# Mutating a nanobody interface with an Asp23/Gls24 family protein

The target is an Asp23/Gls24 family envelope stress response protein from *Amycolatopsis*.

Target sequence: MTTVAPRAVRRIAARAAREVGGVDGAVTAEATVDGEVTTLDIRLPVTYPAPIAATAERVRVHLRERAADLTGLRVERVDITIAGGAR

Starting nanobody, numbered sequentially along the chain: QVQLQESGGGLVQAGSSLRLACAATGSIFRIDLMGWYRQAPGKQRGMVAIIDSGGNTNYADSVKGRFTISRDNAKNTVYLQMNSLKPEDTATYYCHAFAGLPGDERGLFDDYWGQGTQVTVSS

Backbone model:
Amino acid sequence: MTTVAPRAVRRIAARAAREVGGVDGAVTAEATVDGEVTTLDIRLPVTYPAPIAATAERVRVHLRERAADLTGLRVERVDITIAGGAR
Amino acid sequence: QVQLQESGGGLVQAGSSLRLACAATGSIFRIDLMGWYRQAPGKQRGMVAIIDSGGNTNYADSVKGRFTISRDNAKNTVYLQMNSLKPEDTATYYCHAFAGLPGDERGLFDDYWGQGTQVTVSS
Repeated sequence: MTTVAPRAVRRIAARAAREVGGVDGAVTAEATVDGEVTTLDIRLPVTYPAPIAATAERVRVHLRERAADLTGLRVERVDITIAGGAR
Repeated sequence: QVQLQESGGGLVQAGSSLRLACAATGSIFRIDLMGWYRQAPGKQRGMVAIIDSGGNTNYADSVKGRFTISRDNAKNTVYLQMNSLKPEDTATYYCHAFAGLPGDERGLFDDYWGQGTQVTVSS
């Protein structure tokens, strides 16, 4: 197995995060890829009144499924930072 | 916008080879990823082989050593060479591209899927 580039993975992750209800706005994603494993770092804009913790967990689940489905990589960890006026 | 057209499917006997092709046409800024996915009746669609813009590949374990994905950047076309075909390879094969459009805000990429081509492998 060769390793797909982190750029492709991070763009897939950013697009997939926007599919989750309660996420509204720009999602920033970074990815590291090591062999068959990827780690994702997501800055997630959650729109009031969506519950932040529940929305983040739905994103985490969806990203694990989507990245695996499209790239065959196993998502080891998804780190989520809530983006609200921070940038 | 982006259209994917698959070709090369068919009915073959076990042990045979087939070569699938998928051409991406339309207004395309960049394609980060292209690949082949397959779905047999009653099964979920699964990755078969993918290739990124740098030529890095990934394969499903069930096809390693038998299938080879390649890319012709001049034609925006990806190929799947399928050797030593088995009845369990029978499925509809879908082409996928993860691509951005011209004039889009940078970083906004989307999924594009072909309509599928049938591959049937008889014993």

All structures and binding outcomes here are computed predictions, with no experimental measurements behind them.

## CDR1, CDR2 and the target's Arg7–Arg11 patch

Step 1 mutates the nanobody's Leu33 to His in CDR1 and Ser53 to Met in CDR2, and predicted affinity decreases sharply. Leu33 grazes target Val4, Ile12 and Leu70, while Ser53 hydrogen-bonds to target Arg7. The variant cannot be placed reliably on the target; either a polar ring beside hydrophobic residues or the missing hydroxyl could be responsible. The starting design remains the template, the best design so far.

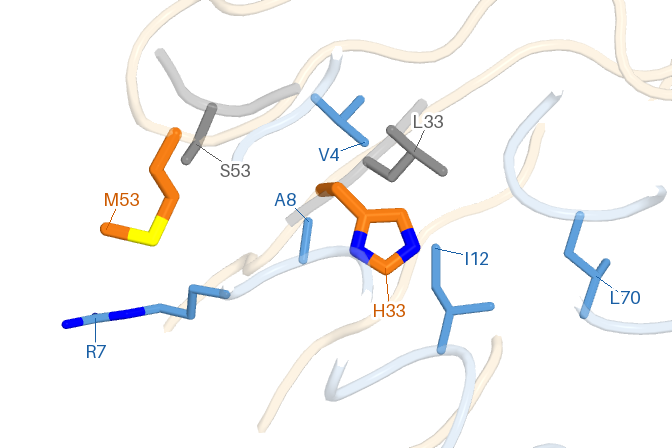
Leu33 to His and Ser53 to Met near target Val4, Arg7, Ile12 and Leu70, with old side chains gray, new ones orange and target residues blue. Dashes in these pictures mark polar contacts in a single prediction; the text counts only contacts that most of the models share.

Step 2 combines Arg30 to Asn and Asp32 to Ser in CDR1 with Asp110 to Glu in CDR3, and the variant is predicted to bind better. Arg30 holds a positive charge near target Arg7 and Arg11, whereas neutral Asn30 only brushes the latter. Ser32 hydrogen-bonds to target Arg11 in place of salt bridges to both arginines, and Glu110 keeps the bridge to target Arg15. Relief of repulsion may outweigh the lost bridges, although no mutation is tested alone. All three enter the template.

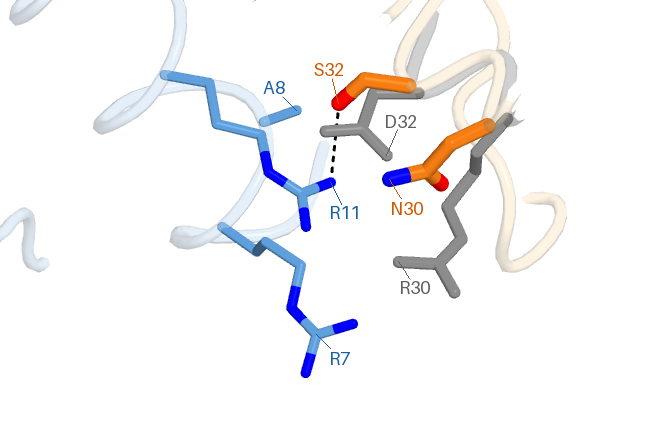
Asp32 to Ser and Arg30 to Asn beside target Arg7, Ala8 and Arg11.

## Nanobody position 98 and the target helix

Step 3, Ser32 to Gly, Gly54 to Ser and Phe98 to Tyr, is predicted to be highly damaging. In the template, Phe98 of CDR3 rests against target Arg11, Ile12 and Arg15, while Gly54 of CDR2 hardly reaches target Met1. Glycine at 32 removes the side chain that bonds to target Arg11, and tyrosine adds a hydroxyl at a packed site. With no dependable model of the complex, the cause stays open.

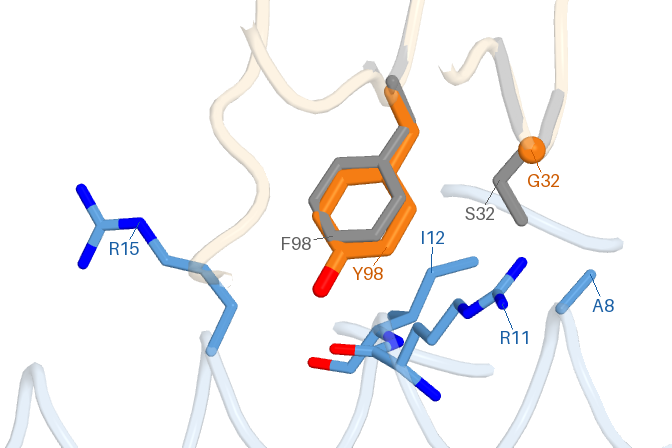
Phe98 to Tyr and Ser32 to Gly, overlaid on the template's pose, with target Ala8, Arg11, Ile12 and Arg15.

With Asn56 to Leu and Phe98 to Trp, step 4 is predicted to bind far worse. Asn56 in CDR2 lies against target Met1 and Val4, nonpolar neighbors that should in principle suit leucine. The bulk of tryptophan against the helix is therefore a plausible cause, but no reliable pose is available to check it.

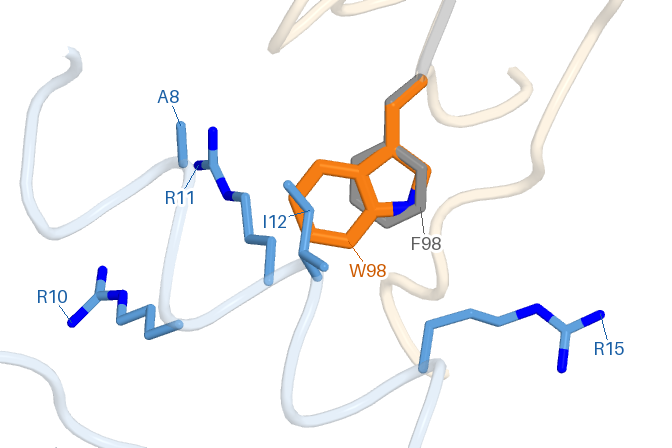
Phe98 to Trp, overlaid on the template's pose, with target Arg11, Ile12 and Arg15.

Step 5 makes Asn56 to Glu and Phe98 to Glu, and predicted affinity decreases steeply. No convincing complex emerges. Arginines might seem to invite an acid, but their long stems and the target's Ile12 also offer nonpolar surface, which glutamate probably covers poorly. A charge beside target Met1 and Val4 may cost as well.

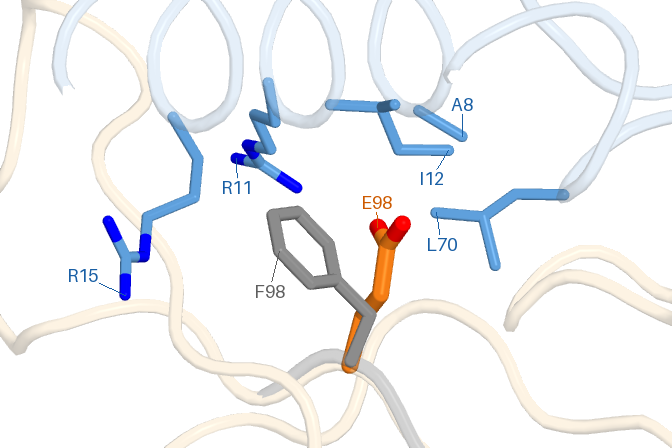
Phe98 to Glu, overlaid on the template's pose, with target Arg11, Ile12, Arg15 and Leu70.

## Contacts across the three CDRs

In step 6, Ser32 to Leu, Ile50 to Leu and Phe109 to His are together predicted to be severely damaging. The template's Ile50, in CDR2, sits against target Val4 and Thr71, and Phe109, in CDR3, covers target Arg11. The mutations remove a hydrogen-bonding hydroxyl, shift a hydrophobic branch and make a ring more polar. Any could matter, since the variant's placement is uncertain.

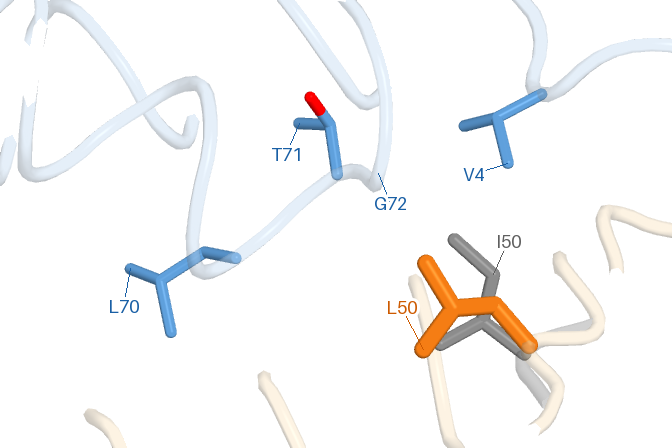
Ile50 to Leu among target Val4, Leu70, Thr71 and Gly72.

Step 7 pairs Leu33 to Ser with Asp111 to Trp and is predicted to bind much worse. Asp111 in CDR3 lies near the like-charged target Glu19 but forms a salt bridge with target Arg66. Tryptophan cannot make that bridge, and serine removes hydrophobic bulk from CDR1. Both explanations are tentative without a trustworthy bound structure.

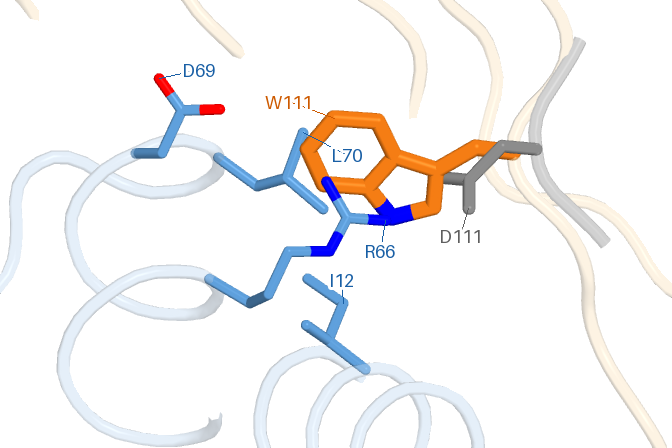
Asp111 to Trp, overlaid on the template's pose, with target Ile12, Arg66, Asp69 and Leu70.

Step 8, Ser32 to Thr with Glu110 to Asp, is predicted to be tolerated, with essentially no change. Thr32 keeps the hydrogen bond to target Arg11 and adds packing against it and target Ala8, while Asp110 still pairs with target Arg15. Preserving the hydroxyl and the negative charge appears sufficient here. The template retains Ser32 and Glu110.

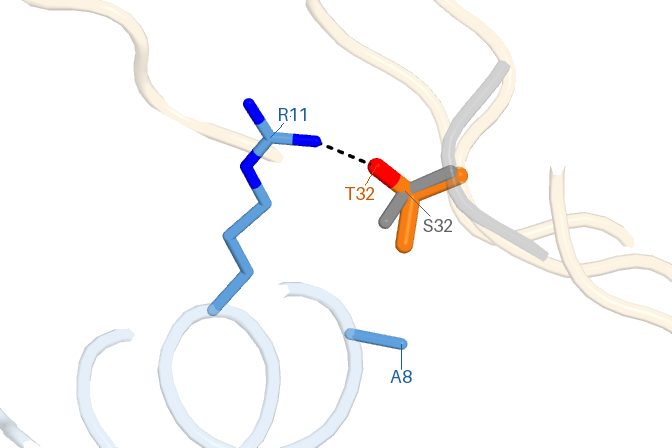
Ser32 to Thr next to target Ala8 and Arg11.

Step 9 introduces Ser32 to Asp, Asn56 to Ala and Phe98 to Tyr, and predicted affinity decreases greatly. Asp32 regains a salt bridge with target Arg11, and Tyr98 keeps its packing while hydrogen-bonding to the backbone of target Arg11 and Ile12. However, Ala56 gives up the contacts with target Met1 and Val4, and the nanobody's Asp52 also loses its packing against that valine. The added polar bonds may not repay a looser hold on the target's N-terminus.

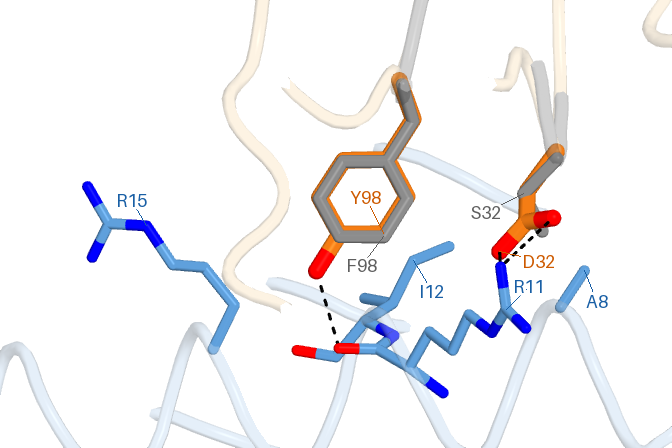
Phe98 to Tyr and Ser32 to Asp against target Ala8, Arg11, Ile12 and Arg15.

Carrying Asn58 to Ala and Glu110 to Gln, the step 10 variant is predicted to bind far worse. Asn58 in CDR2 hydrogen-bonds to the backbone of target Thr71, which a methyl side chain cannot do, and glutamine lacks the charge to bridge to target Arg15. Either loss might explain why no well-defined complex is found.

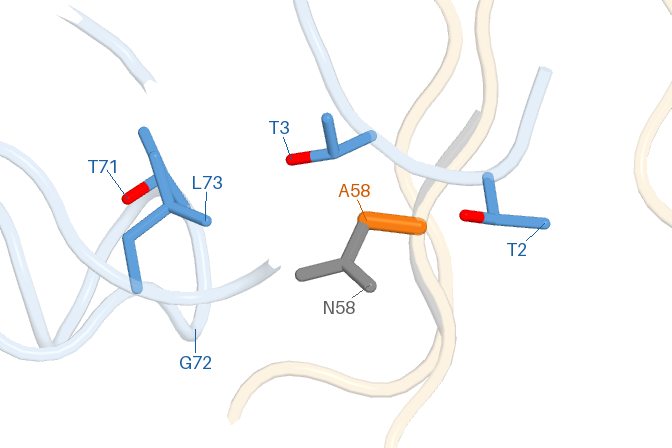
Asn58 to Ala, overlaid on the template's pose, with target Thr2, Thr3, Thr71 and Gly72.

Step 11 changes Ile50 to Gln, Asp52 to Leu and Thr57 to Asn, all in CDR2, and is predicted to be strongly damaging. Glutamine brings polarity to the contact with target Val4 and Thr71, and leucine cannot reproduce the hydrogen bond from Asp52 to the backbone of target Ala5. Thr57 only skims the target's N-terminus, so the other two mutations seem likelier causes, though the variant's pose is unresolved.

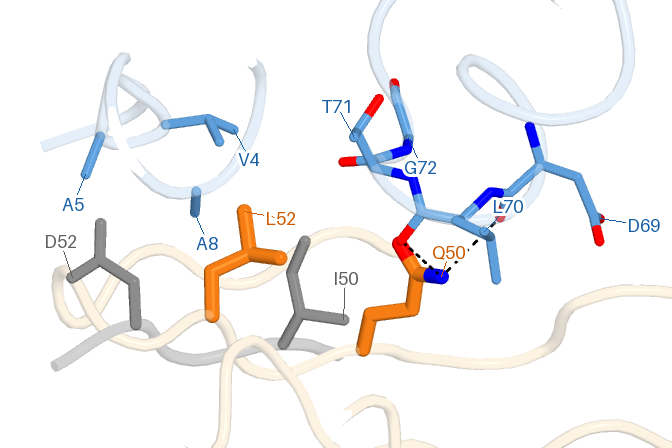
Asp52 to Leu and Ile50 to Gln near target Val4, Ala5 and Thr71.

## CDR3 and the surface around target Arg15

Step 12 changes Phe98 to Leu and Arg106 to Pro, both in CDR3, and predicted affinity increases. Leu98 covers target Arg11, Ile12 and Arg15 as the ring did, and position 106 has no lasting contact before or after. Leu33 now nestles against target Ile12, and target Arg18 gains a hydrogen bond to the Phe109 backbone and a salt bridge to Glu110. Asp111 loses its bridge to target Arg66. The smaller side chain, a stiffer loop or both may let CDR3 settle differently. Both mutations join the template.

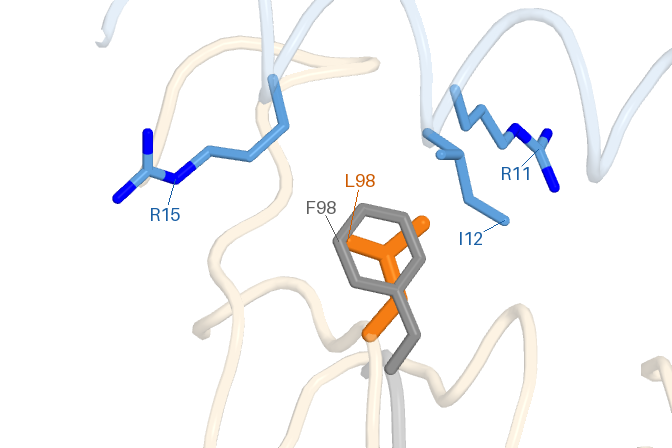
Phe98 to Leu against target Arg11, Ile12 and Arg15.

After Phe109 to Ile and Asp111 to Lys in step 13, the nanobody is predicted to bind much worse. In the current template, Asp111 forms a salt bridge with target Arg15. Lysine might suit nearby target Glu19 but would repel that arginine, and isoleucine lacks the flat ring that lies on target Arg11. No credible pose distinguishes these possibilities.

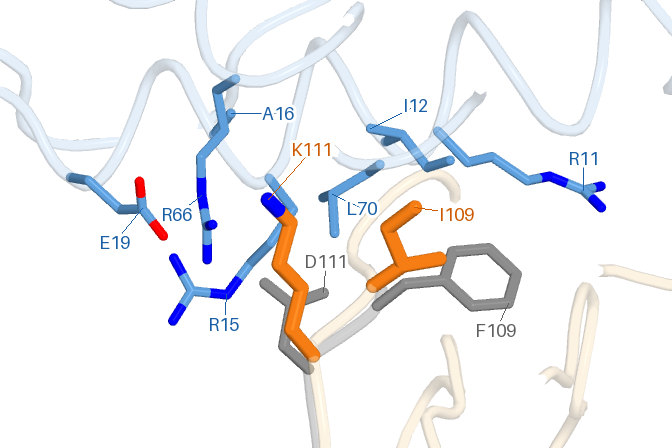
Phe109 to Ile and Asp111 to Lys, overlaid on the template's pose, with target Arg11, Arg15, Glu19 and Arg66.

Step 14 brings Leu33 to Phe, Leu108 to Glu and Phe109 to Leu, with a large decrease in predicted affinity. Phenylalanine at 33 may crowd target Ile12, and position 109 again loses its aromatic ring. Leu108 has only a glancing contact with target Arg18. The variant has no secure placement, so the contributions remain unclear.

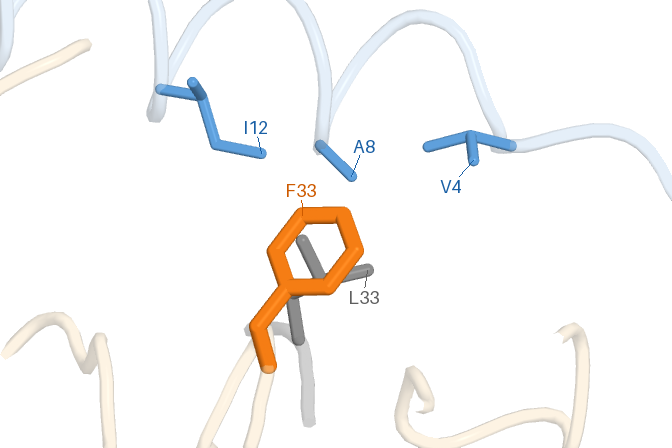
Leu33 to Phe near target Val4, Ala8 and Ile12.

Step 15, Asn56 to Gln with Leu98 to Asp, is predicted to be very damaging. Gln56 preserves the contact with target Val4. Asp98 trades packing along the helix for a salt bridge to target Arg15, while Glu110 loses its own bridge to that residue and Phe109 its backbone bond to target Arg18. As in step 5, charge at position 98 seems a poor substitute for hydrophobic contact.

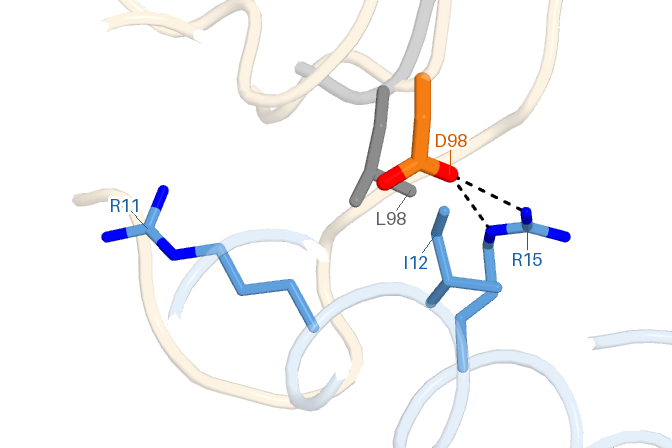
Leu98 to Asp beside target Arg11, Ile12 and Arg15.

Step 16, Gly100 to Gln with Glu105 to Arg in CDR3, is predicted to be advantageous. Neither original residue touches the target consistently, nor does Gln100, and Arg105 just reaches target Gly25 and Ala26. A like-charge approach between framework Arg45 and target Arg66 disappears, as does packing between Glu110 and target Arg15. These contacts do not clearly explain the gain. Both mutations are carried forward.

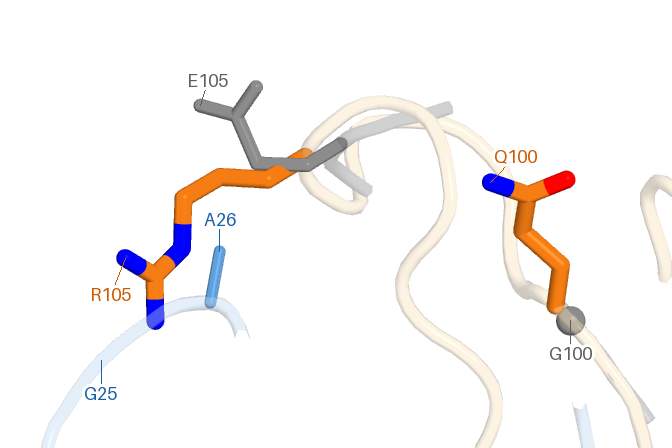
Glu105 to Arg and Gly100 to Gln with target Gly25 and Ala26.

## The whole interface

The step 16 design is the best overall and is predicted to bind far better than the start. It carries Arg30 to Asn, Asp32 to Ser, Phe98 to Leu, Gly100 to Gln, Glu105 to Arg, Arg106 to Pro and Asp110 to Glu, and its interface is modelled with confidence.

Final sequence: QVQLQESGGGLVQAGSSLRLACAATGSIFNISLMGWYRQAPGKQRGMVAIIDSGGNTNYADSVKGRFTISRDNAKNTVYLQMNSLKPEDTATYYCHALAQLPGDRPGLFEDYWGQGTQVTVSS

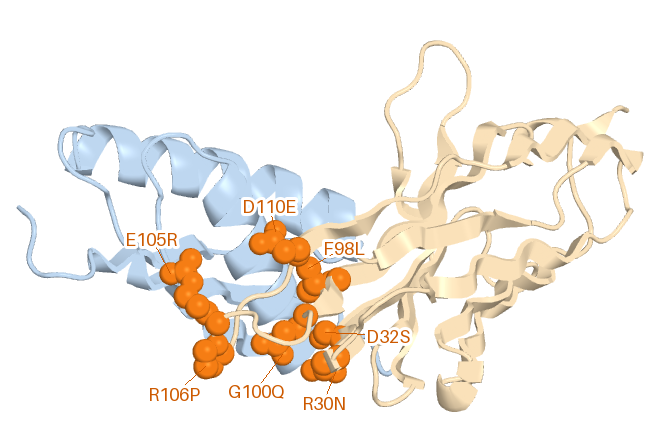
The final complex, with the target pale blue, the nanobody pale orange and side chains that differ from the start as orange spheres.

Along the target's arginine-rich helix, the predictions favor hydrophobic packing flanked by polar partners. The nanobody's Leu33 and Leu98 cover target Ile12, while an aromatic ring at 109 and a small hydroxyl side chain at 32, serine or threonine, meet target Arg11. Acids at 110 and 111 pair with target Arg15, and Glu110 also reaches target Arg18.

On the adjoining surface, the favored designs keep Ile50, Asp52 and Asn56 against target Val4, and framework Tyr37 and Trp113 against target Leu70. Tyr37, Asp52 and Asn58 supply hydrogen bonds to the target backbone.

The predictions argue against a positive charge at nanobody positions 30 or 111, an acid or a side chain larger than phenylalanine at 98, and removal of the ring at 109 or the CDR2 hydrogen bonds. Because every step combines mutations, each of these single-position preferences is an inference.